The target, a bacterial BrnT family toxin: MNFTWNQAKRLANLKKHGLDLADASRVFAGHTLTHPDTRFPYDEALFSTVGLLRVEVEVIAHTETEDAIQVISMRKAERHEREY

The starting binder, a nanobody: QVQLQESGGGLVQAGGSLRLSCTTSGFTLALRIYSWFRQAPGEEREFVGAIRKHSGDTDYADSVKGRFTISRDNAKNTFYLQMNSLKTEDTAVYYCAATQTNFPGPITASDMHYWGQGTQVTVSS

Predicted structure:
């Protein structure tokens, strides 16, 4: 599985959330739950993944193909999301 | 939603081989673990093996290690169970299953979000 990101979004995510998109592969390797994001009907490759970075629960927005994940954003999970 | 459909079951002599297929449809890109279970009459559903999307790692029940192999064909939205050196003890209904969760450690039936309807495999002596 190949992980990619837009460098400008990586820097923005680090500034806004204190989280580096380059660390997303560590989240995907652990205990996760992935859902398609159907809020945008023609955005068929958009997904939301909940998982752990160290001890913190994170939510990752991403696209996906069979061979690659493009990481869009990473933020700390809200209280209701931690019940995963 | 995700739908799973098994095919390839049937009657085979002991020592023979059979390949089961599981065709997936729907929101399949969210799937993380693809697995096979089996159930003999009067018994609980038993884990057979699984393949993980992220790592490609495979895991097998001890009773089938070295005889069974799981693989995926992403272009066909299909994963397979290749069964070699079949024994009469392998007779069961085989189910494919999948989940949107990834996790380390043992895989159980309760971890699966989606199930196929099952295909009968009968191994005669």
């Amino acid at each position: 599985m190949n992980f990619t990101w837009n460098q400008a979004k990586r820097l923005a995510n680090l500034k806004k959330h204190g989280l580096d998109l380059a660390d997303a592969s560590r989240v995907f390797a652990g205990h996760t739950l992935t859902h398609p994001d159907t809020r945008f009907p023609y955005d068929e490759a958009l997904f939301s993944t909940v998982g752990l970075l160290r001890v913190e629960v994170e939510v990752i927005a991403h696209t996906e193909t069979e061979d690659a994940i493009q990481v869009i954003s990473m933020r700390k999970a809200e209280r209701h999301e931690r019940e995963y | 939603q995700v739908q799973l459909q098994e095919s390839g079951g049937g009657l085979v002599q002991a020592g023979g081989s059979l390949r089961l297929s599981c065709t997936t449809s729907g929101f399949t890109l969210a799937l993380r673990i693809y697995s096979w279970f089996r159930q003999a009459p009067g018994e609980e559903r038993e884990f057979v093996g699984a393949i993980r999307k992220h790592s490609g790692d495979t895991d097998y029940a001890d009773s089938v290690k070295g005889r069974f192999t799981i693989s995926r064909d992403n272009a066909k939205n299909t994963f397979y169970l290749q069964m070699n050196s079949l024994k009469t003890e392998d007779t069961a209904v085989y189910y494919c299953a999948a989940t949107q969760t990834n996790f380390p450690g043992p895989i159980t039936a309760s971890d699966m979000h989606y199930w196929g309807q099952g295909t009968q495999v009968t191994v005669s002596s």

The site centers on a target strand, T32 to P36, preceded by F28 and A29 in a helix and G30 and H31 in a loop. Nearby lie the target's M1, F47, I69 and acidic E64 and E66. Numbering is sequential along each chain and follows no antibody scheme. All structures and outcomes here are computed, and none is confirmed by experiment.

Each binder mutant is made from and compared with the reference, the best design so far.

## Mutant 1: R32→T and F103→L

Pairing R32→T in CDR1 with F103→L in CDR3 lowers predicted affinity. In the reference, R32 hydrogen-bonds to target T34 and forms a salt bridge with target E64, while F103 rests against target H31. The mutant cannot be placed reliably. Threonine cannot make the salt bridge, a plausible cost, but the two mutations are not separated.

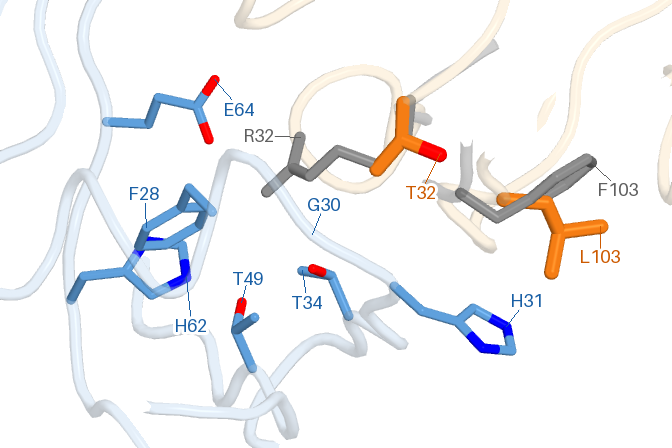
R32→T and F103→L near target H31, T34 and E64, with old side chains gray, new ones orange and target residues blue. Dashes in these pictures mark polar contacts in a single prediction; only those that persist from model to model count as bonds in the text.

## Mutant 2: H54→L

With H54→L in CDR2, the nanobody is more likely to bind, by the model. Histidine touches target M1, F3, F28 and A29. Leucine keeps only M1 and F28 but adds a hydrogen bond between its backbone and that of M1. An aliphatic side chain probably suits this nonpolar patch better than a polar ring. This mutant becomes the reference.

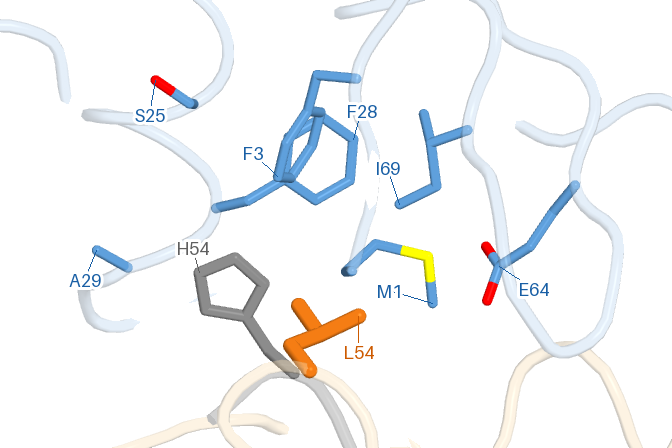
H54→L among target M1, F3, F28 and A29.

## Mutant 3: L54→K

L54→K brings a large predicted loss. Leucine's fit against target M1 and F28 gives way to an uncertain complex, perhaps because burying a charge among nonpolar groups is costly.

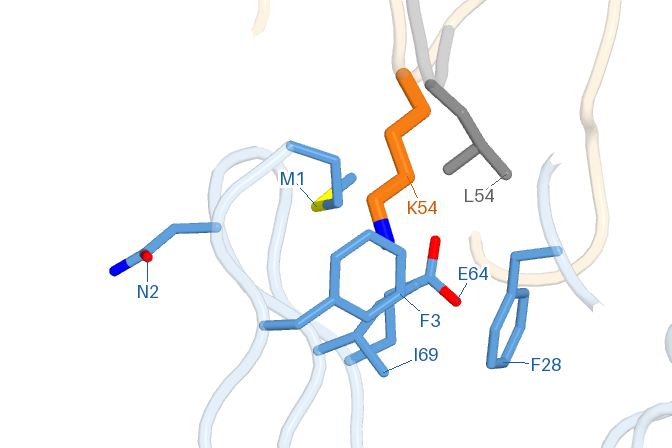
L54→K, overlaid on the reference pose, near target M1, F28 and I69.

## Mutant 4: R32→A

Predicted affinity is far lower with R32→A, and no dependable binding mode emerges. Alanine can supply neither the side-chain hydrogen bond to target T34 nor the salt bridge to target E64. This single mutation suggests that the arginine anchors CDR1.

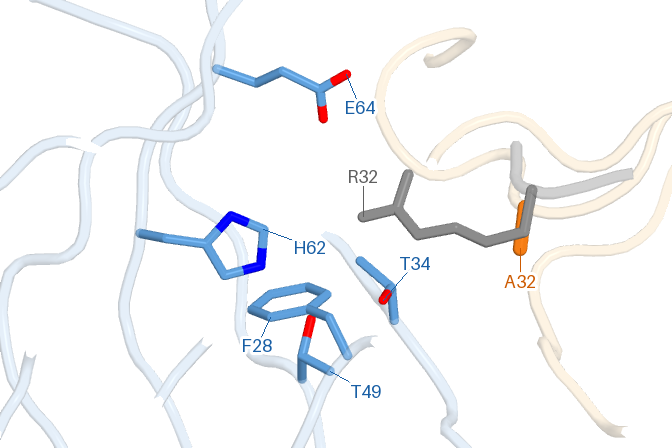
R32→A beside target T34 and E64.

## Mutant 5: L54→F

L54→F makes binding less likely, by the model. The ring retains target M1 and F28 and reaches target I69, but the backbone hydrogen bond disappears. Binder K53, T101 and P104 also lose packing contacts. Although nonpolar, phenylalanine may be bulky enough to shift the interface.

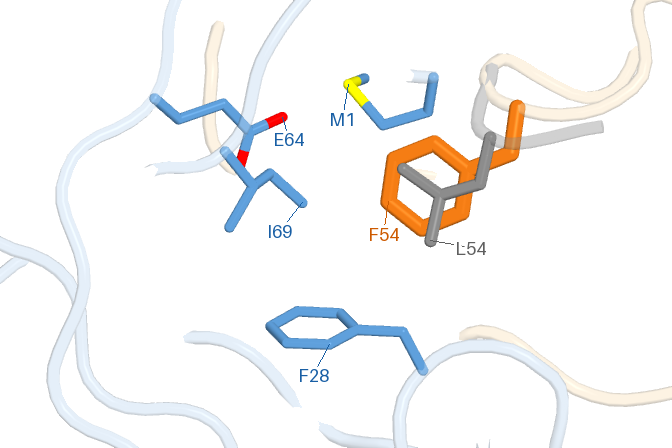
L54→F with target M1, F28 and I69.

## Mutant 6: L54→D

For L54→D, the predicted loss is large. The model finds no convincing arrangement to replace leucine's packing against target M1 and F28. Like lysine, aspartate probably pays heavily for shedding water here, so neither charge appears to suit the patch.

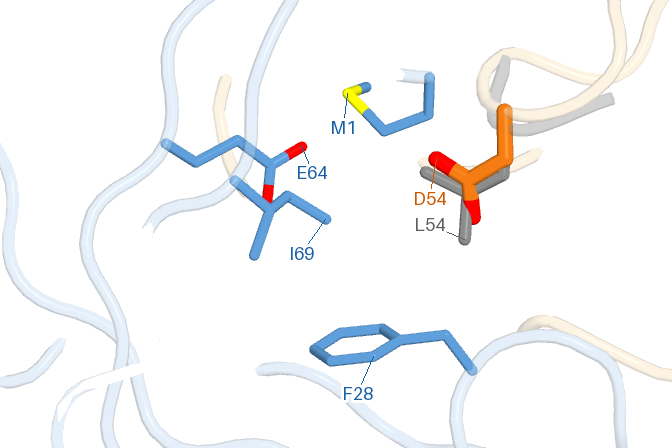
L54→D, overlaid on the reference pose, near target M1, F28 and E64.

## Mutant 7: A30→T and F103→L

Together, A30→T in CDR1 and F103→L give a predicted loss. Both positions keep their target partners, T34 and F47 for the first and H31 for the second. Despite some new packing elsewhere, target T34 loses its hydrogen bonds with binder Q100 and its packing with binder R32. The branched threonine may crowd the strand, though either mutation could be responsible.

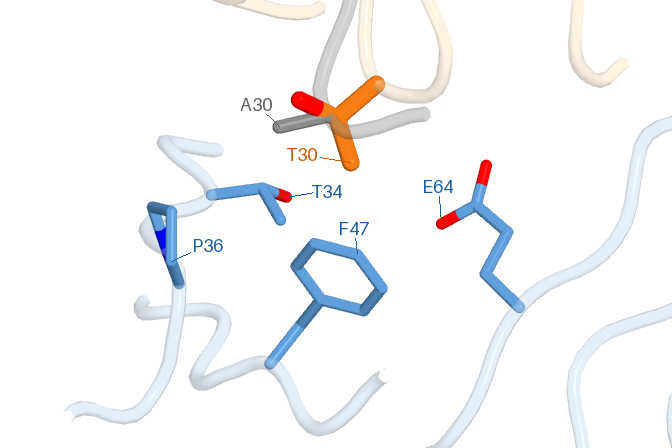
A30→T against target T34, P36 and F47.

## Mutant 8: A30→V and K53→T

The mutant carrying A30→V and, in CDR2, K53→T is far less likely to bind, by the model. In the reference, A30 sits against target T34 and F47, and K53 forms a salt bridge with target E64. The mutant's placement is uncertain, and added bulk, lost charge or both could explain the result.

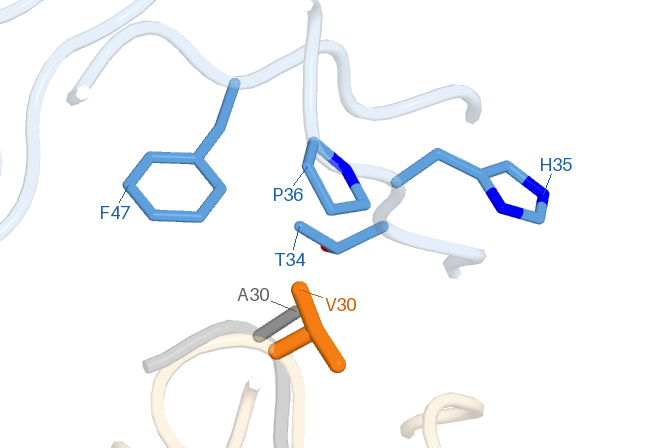
A30→V near target T34, P36 and F47.

## Mutant 9: Q100→L and P104→L

Q100→L and P104→L, both in CDR3, leave predicted affinity about the same. L100 loses glutamine's side-chain hydrogen bond to target T34 but preserves the one between backbones. L104 gives up proline's contact with target H31 and only grazes target A29. Neither original side chain seems essential, and the reference stands.

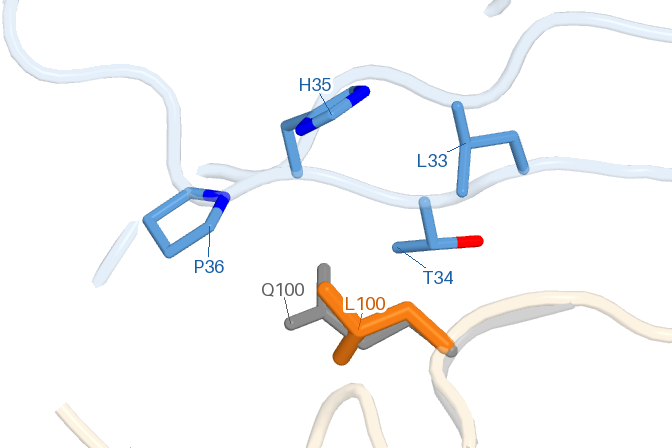
Q100→L alongside target L33 to P36.

## Mutant 10: N102→K and H113→Q

A large predicted loss follows N102→K and H113→Q in CDR3, with no reliable complex. In the reference, N102 hydrogen-bonds to the backbone of target F28 and G30 and pairs its own backbone with target T32. H113 merely brushes target L33. Losing the short asparagine amide is therefore the likelier cause, although it is not tested alone.

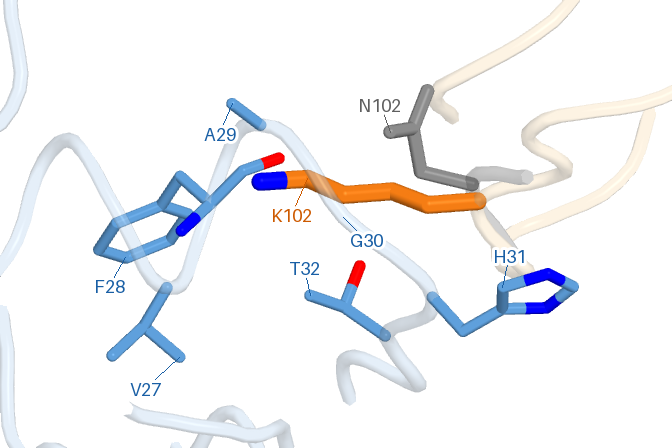
N102→K, overlaid on the reference pose, near target F28, G30 and T32.

## Mutant 11: T101→H

T101→H in CDR3 is about neutral in the model. Histidine lies against target L33 as threonine does, suggesting room for a larger side chain but little to gain from this one. The reference keeps threonine.

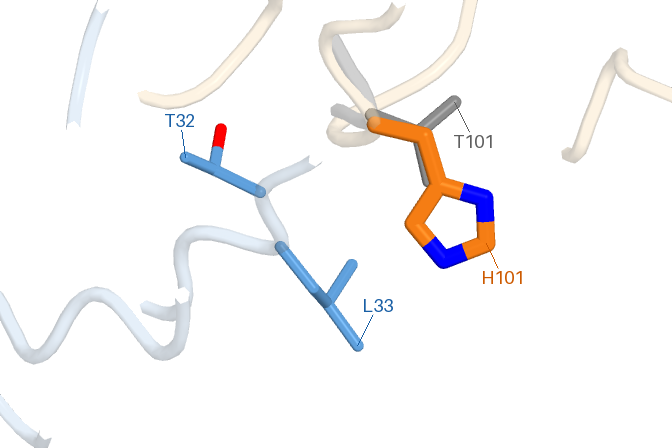
T101→H beside target T32 and L33.

## Mutant 12: F103→K

Predicted affinity is higher with F103→K, which enters the reference. Lysine maintains the contact with target H31, so an aromatic ring appears unnecessary. Binder N102 gains a hydrogen bond to the backbone of target A29, and binder P104 meets target G30, while binder T101 loosens from target L33. The loop may be settling into a better position.

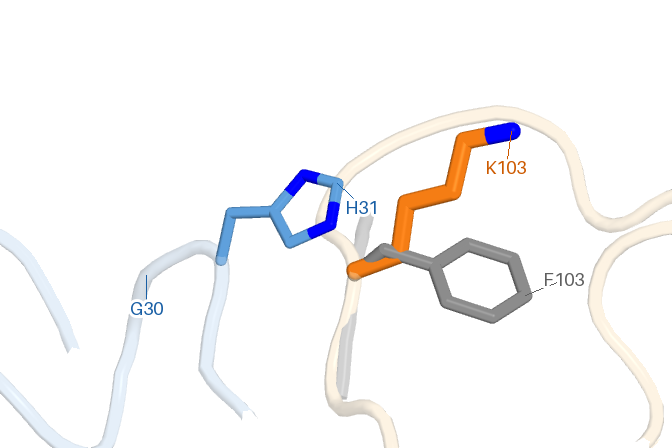
F103→K beside target G30 and H31.

## Mutant 13: F27→Y

With F27→Y in CDR1, predicted affinity is essentially unchanged. The ring trades target P36 for target T38, and binder N102 loses its bond to target A29. The exchange offers no evident advantage and is not carried forward.

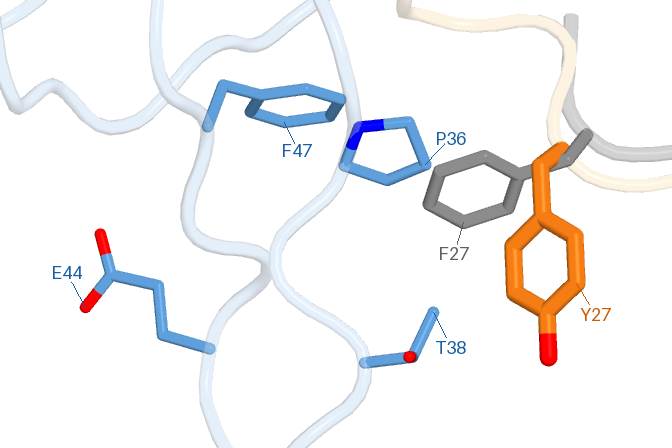
F27→Y near target P36 and T38.

## Mutant 14: L54→Y

L54→Y sharply lowers predicted affinity. Like phenylalanine, tyrosine contacts target M1, F28 and I69 but forfeits the backbone hydrogen bond. Binder A30 also loses its packing with target T34, and binder K53 with target E66. A large ring again seems to fit poorly, and the hydroxyl may add a burial penalty.

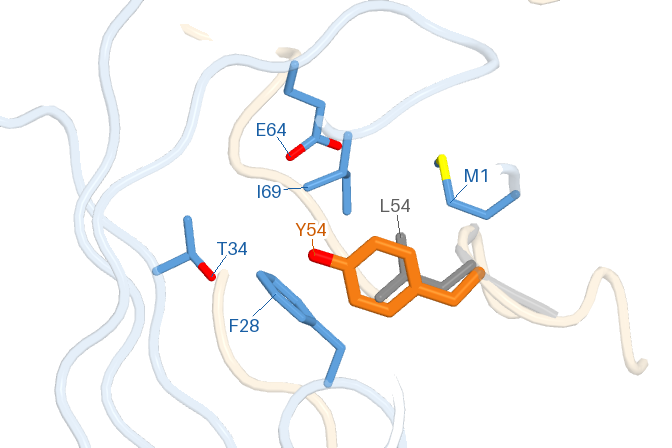
L54→Y among target M1, F28 and I69.

## Mutant 15: T101→R and K103→I

Combining T101→R with K103→I yields a predicted gain, and both are kept. Arginine only skims target T32 and L33, much as threonine does in the reference, and isoleucine touches target H31 less than lysine does. These contacts do not explain the improvement.

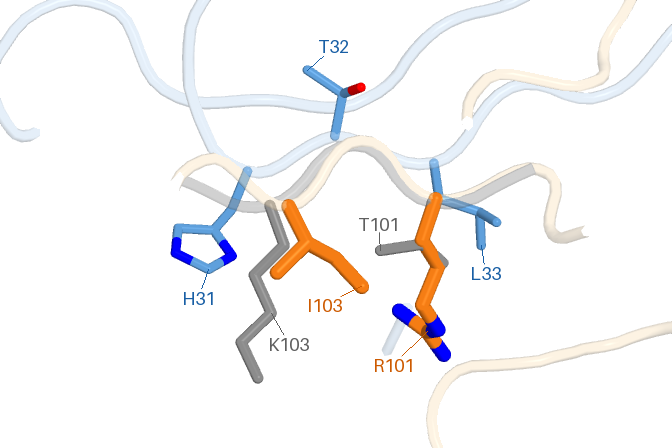
T101→R and K103→I near target H31, T32 and L33.

## Mutant 16: F27→M and Y34→K

By the model, F27→M and Y34→K in CDR1 make binding more likely, and both join the reference. Flexible methionine settles against target P36, which phenylalanine by now scarcely reaches. Binder position 34 has no consistent target contact before or after. Binder K53 gains a hydrogen bond to the backbone of target T65, while framework R72 loses its salt bridge to target E66. Neither mutation can be credited alone.

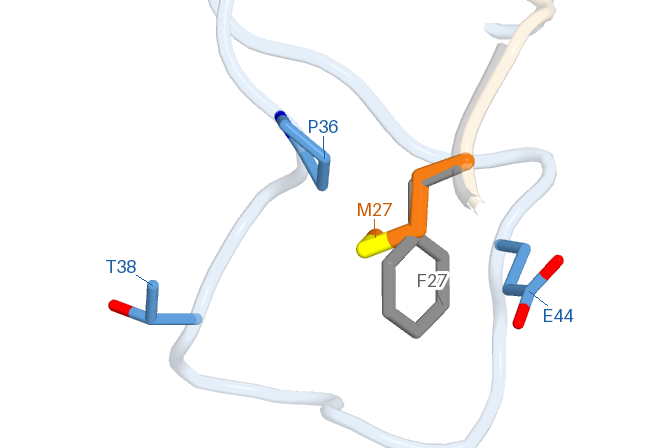
F27→M near target P36, T38 and E44.

## What the target favors

The best design is mutant 16, with far higher predicted affinity than the start and a confidently modelled interface. It differs from the start by F27→M, Y34→K, H54→L, T101→R and F103→I.

Its sequence: QVQLQESGGGLVQAGGSLRLSCTTSGMTLALRIKSWFRQAPGEEREFVGAIRKLSGDTDYADSVKGRFTISRDNAKNTFYLQMNSLKTEDTAVYYCAATQRNIPGPITASDMHYWGQGTQVTVSS

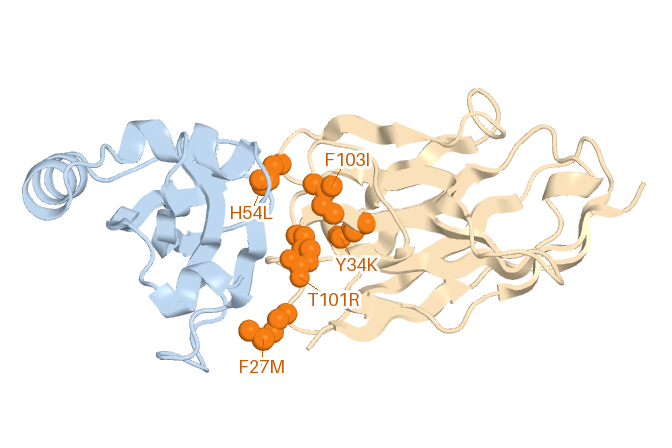
The final complex, with the target pale blue, the binder pale orange and side chains that differ from the start as orange spheres.

The predictions favor a medium-sized aliphatic side chain, leucine, at binder position 54 against target M1 and F28. They also favor arginine at 32, linking target T34 and E64. Paired mutations give less direct support for a small alanine at 30, a positive lysine at 53 beside target E64, and asparagine at 102 to hydrogen-bond with the target backbone.

Binder positions 27, 100, 101, 103 and 104 appear more tolerant, though the CDR3 backbone pairing with target T32 and T34 is probably worth preserving. The changes to avoid, by the model, are a charge or a large aromatic ring at 54, removal of the arginine at 32 and, less certainly, branching at 30 or replacement of K53 or N102.